Substitutions in a nanobody designed against a Microbulbifer DUF6795 protein

The target was a DUF6795 domain-containing protein from Microbulbifer, possibly just one domain of it. Its site lay mostly on beta strands and included a hydrophobic patch, an acidic stretch and several asparagines. All structures and binding outcomes here came from computer prediction rather than measurement.

Target sequence: MAFLNPLKACTFSEMKIRLTLNGEPAAGAKVIRTIDWKDEQVDFFTSDEDGNIDLPAKFESSFTQALPVEFISSQSINVEYKNNNYLIWIYAKRNPGENSEMNGNPINLTCELSDEPKTERKFKSAVKTSCKFI

Starting nanobody (118 residues): QVQLVETGGGLVQAGGSLRLSCATSGFTFSYYRMGWYRQAPGKERELVASIGILGKLRYADSVKGRFTISRDNAKNTISLEMNSLKPDDTAVYYCNIKLPTVTREDNWGQGTQVTVSS

Predicted structure:
């Protein structure tokens, strides 16, 4: 097929996450991902026996996203575990490039659910997260 | 327990202004989607304005340019500034929050009446 390749915007880069609660694996935790670019999209995931989860990348077509309009993809991740809800990630992704959240680096996180989210300013953009980068 | 309490409704002449406020409690407020909906007699409840997880704003076409939604995280309130009111804006206005849970249950206030006279 002749391929007219529209520009694609990465609204959320792949993240590999290990979840713990008080140092123990948070196995079977329900993960709620919210991505808000043109429309709000909500996805659900479940962590494995070791508390690990892979959140795959999400892309949107640039033809339907009205580029070169300013790109801002709002991201949040909540975890529901043992009848509690924990916010672990909130970020405004302003670059449509894959992995731009972390300056092009792969995103591998460990997240202790008992930690309170804090604003981290060590990269180009502020992120509010309870997670540590590996 | 989530609680939402709307205030600021009333009777106003066409062309006038009102400011609605929604006081919230029972959850950590800061980053959840919240919004204002309205329901006129005989009509379905419709979105008026919403504010998303990083302040992203959405408005119904019928109110764009006249209404402004805002959120005050320190006071756990959202507000709707309504200017250039028209009789067609007459409705019960409801505050809503969408919690990021697997059940996705909406949380609604009791509503506040706005009546715009010609």
């Amino acid at each position: 097929m002749a391929f007219l390749n529209p520009l694609k915007a990465c609204t959320f880069s792949e993240m590999k996450i290990r979840l713990t609660l008080n140092g123990e694996p948070a196995a079977g935790a329900k993960v709620i991902r919210t991505i808000d670019w043109k429309d709000e999209q909500v996805d659900f995931f479940t962590s494995d026996e070791d508390g690990n989860i892979d959140l795959p990348a999400k892309f949107e077509s640039s033809f339907t996203q009205a580029l070169p309009v300013e790109f801002i993809s709002s991201q949040s991740i909540n975890v529901e575990y043992k009848n509690n809800n924990y916010l672990i990630w909130i970020y405004a992704k302003r670059n449509p490039g894959e992995n731009s959240e972390m300056n092009g680096n792969p995103i591998n996180l460990t997240c202790e659910l008992s930690d309170e989210p804090k604003t981290e300013r060590k990269f180009k953009s502020a992120v509010k997260t309870s997670c540590k980068f590996i | 327990q989530v609680q939402l309490v709307e205030t600021g409704g009333g009777l106003v002449q066409a062309g006038g202004s009102l400011r609605l406020s929604c006081a919230t409690s029972g959850f950590t407020f800061s980053y959840y989607r919240m919004g204002w909906y309205r329901q006129a007699p005989g009509k379905e409840r419709e979105l008026v304005a919403s504010i998303g997880i990083l302040g992203k704003l959405r408005y119904a076409d019928s109110v764009k340019g006249r209404f402004t939604i805002s959120r005050d995280n320190a006071k756990n309130t959202i507000s709707l500034e309504m200017n250039s009111l028209k009789p067609d804006d007459t409705a019960v206005y409801y505050c809503n929050i969408k919690l990021p849970t697997v059940t996705r249950e909406d949380n609604w206030g009791q509503g506040t009446q706005v009546t715009v006279s010609s």

Numbering is sequential along each chain, not by an antibody scheme. At the start, binder Tyr31 and Leu54 packed around target Ile90, while binder Arg33, Lys56 and Arg58 met the target's Asp36 to Glu40 stretch. CDR3 lay over target Ile32, Val42, Phe44 and Asn78. Each mutant was built on, and compared with, the best design so far, called the parent sequence.

The p.Leu54Phe+p.Arg104Phe mutant was predicted to bind the target better. In CDR2, Phe54 kept leucine's contacts with target Ser74, Ile90 and Ala92 and also reached Tyr91, plausibly because the larger ring covered more of that patch. In CDR3, Phe104 still packed on target Val42 but lost Phe44. Neither substitution was tested alone, and both were carried forward.

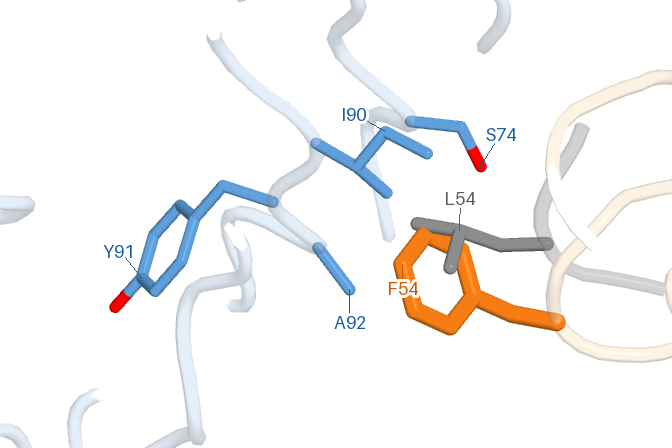
Binder p.Leu54Phe beside target Ser74, Ile90, Tyr91 and Ala92, with the old side chain gray, the new one orange and target residues blue. In every panel, a dashed line is a polar contact in that particular model; some don't hold up in repeat predictions, and the text doesn't count them.

The p.Lys56Ile+p.Phe104Arg mutant, set against the parent sequence, was a far weaker predicted binder. It could not be placed reliably on the target. Isoleucine's side chain cannot make the hydrogen bond that Lys56 gave to the target Trp37 backbone. Since the starting design had tolerated Arg104, position 56 was the likelier cause.

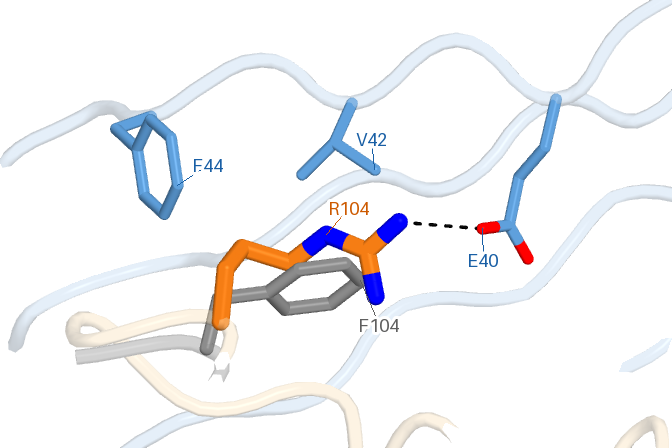
Binder p.Phe104Arg with target Glu40, Val42 and Phe44.

With p.Tyr32Phe, the binder's modelled hold loosened greatly, and no dependable pose emerged. CDR1 Tyr32 had only grazed target Asn78, so the contacts did not explain why removing its hydroxyl cost so much.

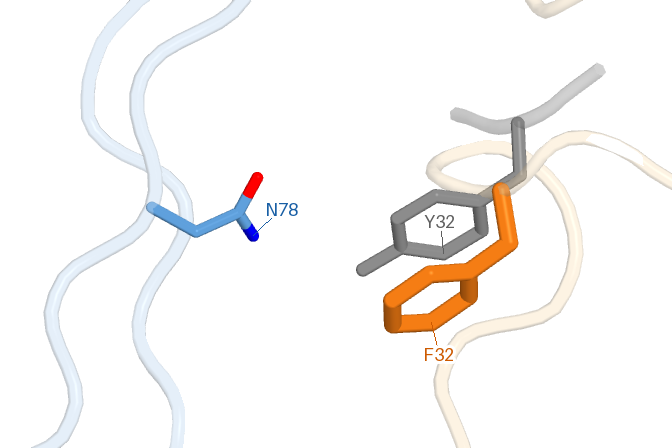
Binder p.Tyr32Phe with target Asn78.

Applying p.Tyr32Ser+p.Pro100Val yielded a much looser predicted binder, again with no trustworthy placement. CDR3 Pro100 had packed on target Ile32 and Asn78, with a backbone hydrogen bond to Asn85. Valine may have relaxed the loop, although losing Tyr32 could have been enough.

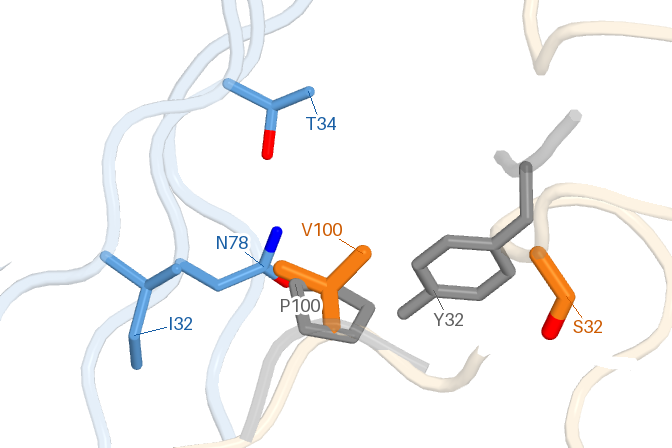
Binder p.Tyr32Ser+p.Pro100Val with target Ile32, Thr34 and Asn78.

The p.Tyr31Asp mutant was expected to bind better. Asp31 kept tyrosine's packing on target Leu87, Ile90 and Lys128 and added a salt bridge to that lysine, a likely source of the gain. Elsewhere, binder Thr103 gained hydrogen bonds to target Glu80, while binder Arg33 lost a salt bridge to Asp36. This became the parent sequence.

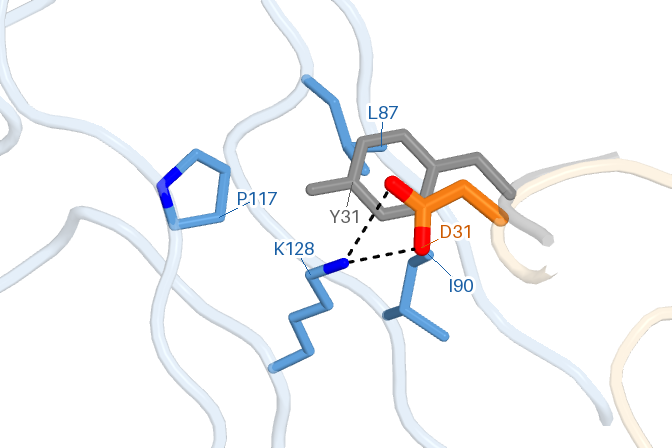
Binder p.Tyr31Asp with target Leu87, Ile90, Pro117 and Lys128.

Against that parent, p.Ile53Glu+p.Leu57Thr was a stronger predicted binder. In CDR2, Glu53 packed on target Ile90, which isoleucine had only brushed, while neither residue at 57 made steady contact. The benefit may have been indirect: binder Tyr32 gained a hydrogen bond to target Asn85, binder Arg58 bonded to the Trp37 backbone, and Arg33 regained Asp36, though some CDR3 contacts disappeared. Both substitutions were kept.

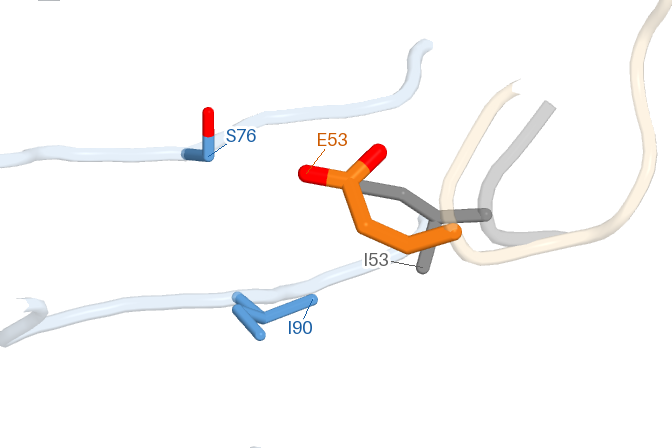
Binder p.Ile53Glu with target Ser76 and Ile90.

With p.Phe54Ala, the computed hold loosened sharply. A methyl group was apparently too short to replace the ring's packing on target Ser74, Ile90, Tyr91 and Ala92, and Ala54 made no lasting contact. Binder Tyr32 also lost its bond to target Asn85.

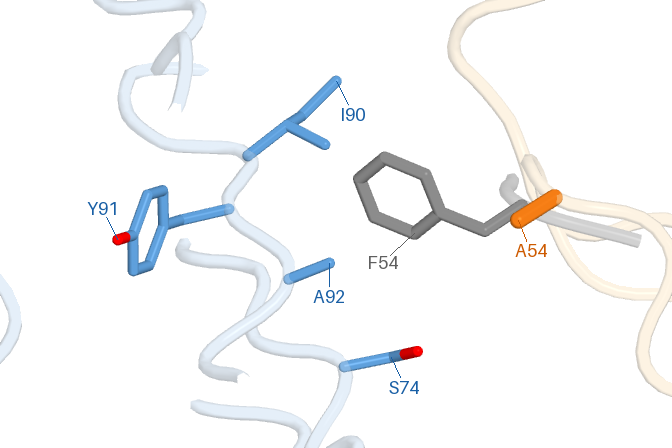
Binder p.Phe54Ala with target Ser74, Ile90, Tyr91 and Ala92.

Introducing p.Tyr32Ile+p.Phe54Gln yielded a far looser predicted binder whose position was uncertain. Isoleucine lacks the hydroxyl that could bond to target Asn85, and polar glutamine probably suited the Ile90 patch poorly. Either change might have sufficed.

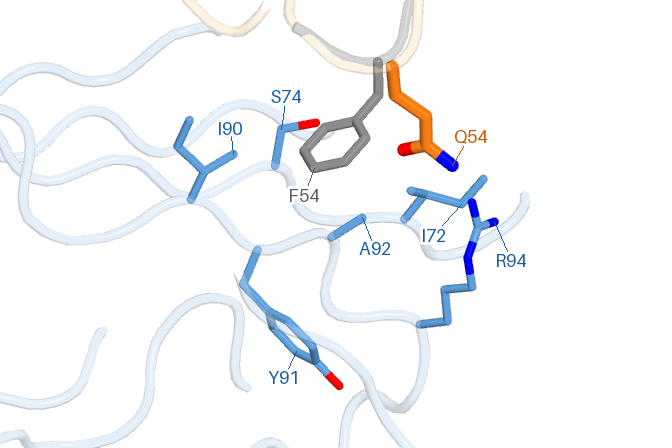
Binder p.Phe54Gln, with the mutant laid onto the parent's pose, near target Ser74, Ile90, Tyr91 and Ala92.

The p.Lys56Arg+p.Thr103Val mutant was predicted to bind better. Lys56 had formed a salt bridge with target Asp36 and bonded to the Trp37 backbone. Arg56 instead packed on Asp36 and bonded to the backbones of Asp36 and Ile72, a span that suits its broad guanidinium group. Val103 traded threonine's hydrogen bonds to target Glu80 for packing on Glu80, Asn83 and Asn84, keeping Asn85. Their contributions could not be separated, and both entered the parent sequence.

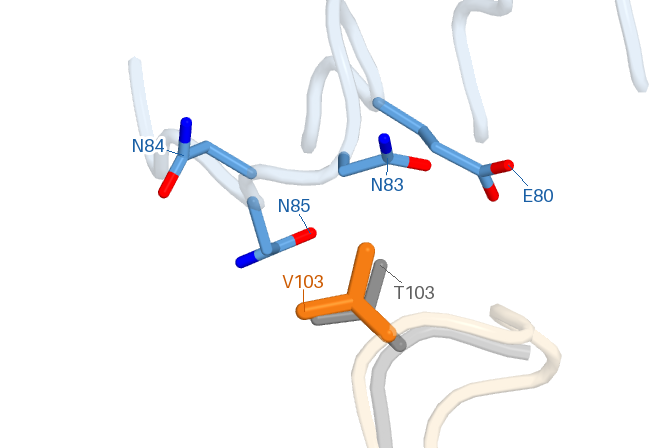
Binder p.Thr103Val with target Glu80, Asn83, Asn84 and Asn85.

Compared with that parent, p.Arg58Asp+p.Val103Ser was a much weaker modelled binder. Arg58 had made a salt bridge with target Asp36, bonded to the Trp37 and Lys38 backbones and packed on Asp39. Asp58 held none of these, as might be expected of an acid facing acids. Ser103 bonded to target Glu80 but gave up valine's packing.

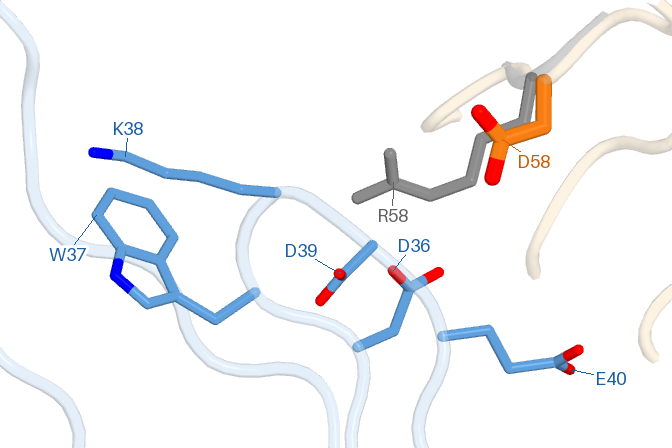
Binder p.Arg58Asp with target Asp36 through Glu40.

With p.Arg56Asn+p.Leu99Asn, the predicted hold loosened considerably. Asn56 bonded to target Asp36 but no longer reached Ile72. In CDR3, Asn99 exchanged leucine's packing on target Ile32 and Asn78 for a hydrogen bond to Asn78. The new bonds apparently did not repay the lost reach and nonpolar contact.

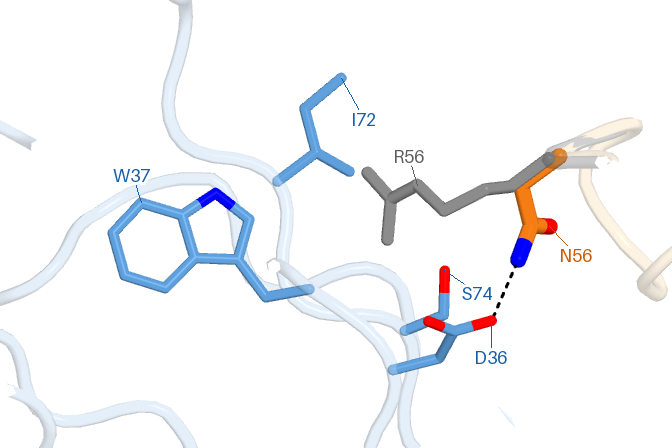
Binder p.Arg56Asn with target Asp36, Trp37, Ile72 and Ser74.

Applying p.Arg33Pro+p.Val103Thr yielded a far looser computed binder. Arg33 had packed against and formed salt bridges with target Asp36 and Glu40, whereas Pro33 made no steady contact. Thr103 recovered its bonds to target Glu80 but lost valine's wider packing. Earlier parents had carried Thr103, which pointed toward the proline as the main problem.

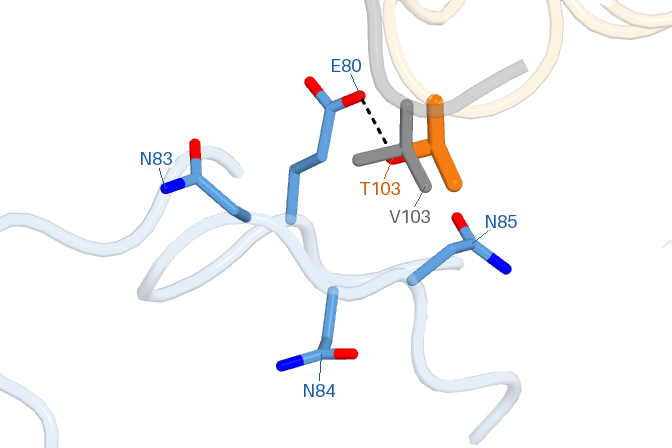
Binder p.Val103Thr with target Glu80, Asn83, Asn84 and Asn85.

The p.Asp31Tyr+p.Phe54Val mutant was expected to bind worse. Tyr31 added packing on target Pro117 but lost the Lys128 salt bridge, and Val54 only skimmed target Ser74 and Ala92. Both losses fitted the earlier results at these positions.

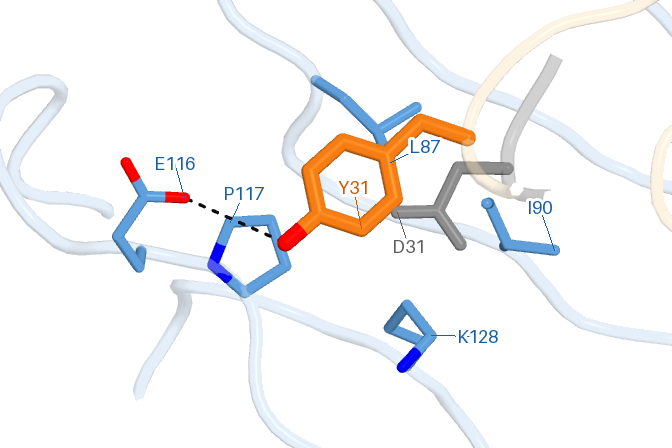
Binder p.Asp31Tyr with target Leu87, Ile90, Pro117 and Lys128.

Set against the parent sequence, p.Leu99Ile+p.Thr101Leu was a weaker predicted binder. Ile99 kept leucine's partners. Leu101 replaced threonine's hydrogen bond to target Glu80 with packing on Ile32, Asn78, Glu80 and Asn85, and the binder backbone at 102 and 103 gained bonds to Glu80. These contacts did not readily explain the decline.

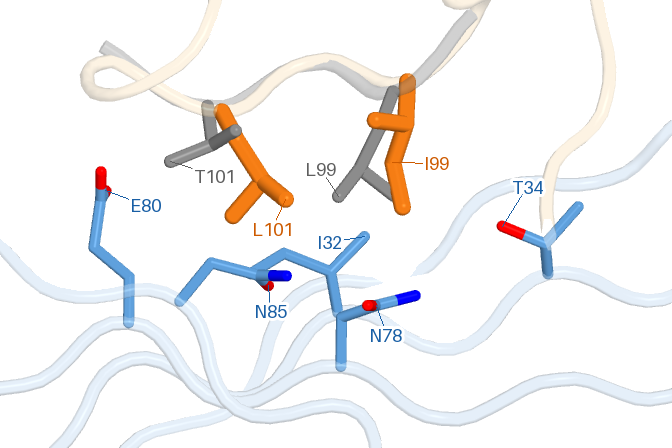
Binder p.Leu99Ile+p.Thr101Leu with target Ile32, Asn78, Glu80 and Asn85.

With p.Arg58Lys+p.Lys98Tyr, the modelled hold loosened greatly. Lys58 kept the salt bridge to target Asp36 but lost the backbone bonds and Asp39 packing, suggesting that charge alone could not replace arginine. In CDR3, Tyr98 swapped a salt bridge with target Glu40 for a hydrogen bond and packing, while binder Arg33 stopped packing on Asp36 and Glu40. Either substitution could have contributed.

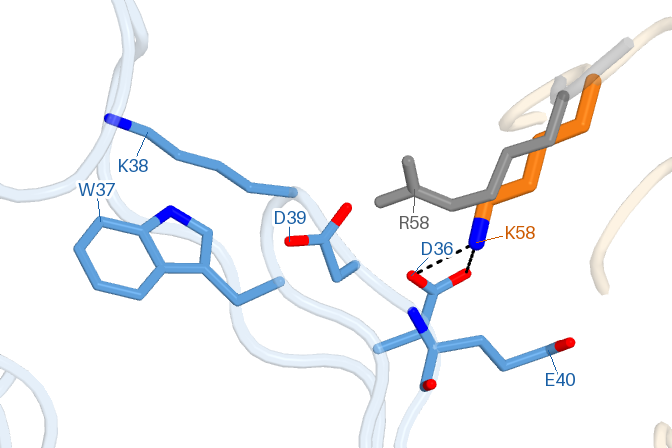
Binder p.Arg58Lys with target Asp36 through Glu40.

The best design overall was therefore p.Tyr31Asp+p.Ile53Glu+p.Leu54Phe+p.Lys56Arg+p.Leu57Thr+p.Thr103Val+p.Arg104Phe. It was predicted to bind far better than the start, with a confidently modelled interface.

Final sequence: QVQLVETGGGLVQAGGSLRLSCATSGFTFSDYRMGWYRQAPGKERELVASIGEFGRTRYADSVKGRFTISRDNAKNTISLEMNSLKPDDTAVYYCNIKLPTVVFEDNWGQGTQVTVSS

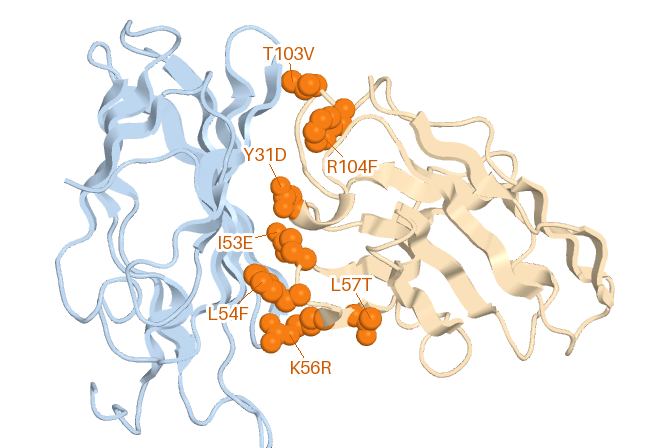
The final complex, with the target pale blue, the binder pale orange and side chains that differ from the start as orange spheres.

For this target, the predictions favored a large hydrophobic ring at binder position 54 over the target's Ile90 patch, an aspartate at 31 beside target Lys128, and tyrosine at 32. Single substitutions supported those choices. Paired substitutions, which are less conclusive, favored arginines at binder 33, 56 and 58 and lysine at 98 facing the target's Asp36 to Glu40 stretch. In CDR3 they favored Leu99 and Pro100 against target Ile32, Thr101 bonding to Glu80, and Val103 against Asn83 to Asn85. The predictions argued against small or polar residues at 54, replacing Tyr32 even with phenylalanine, and shortening, neutralizing or reversing the positive side chains that face the acidic stretch.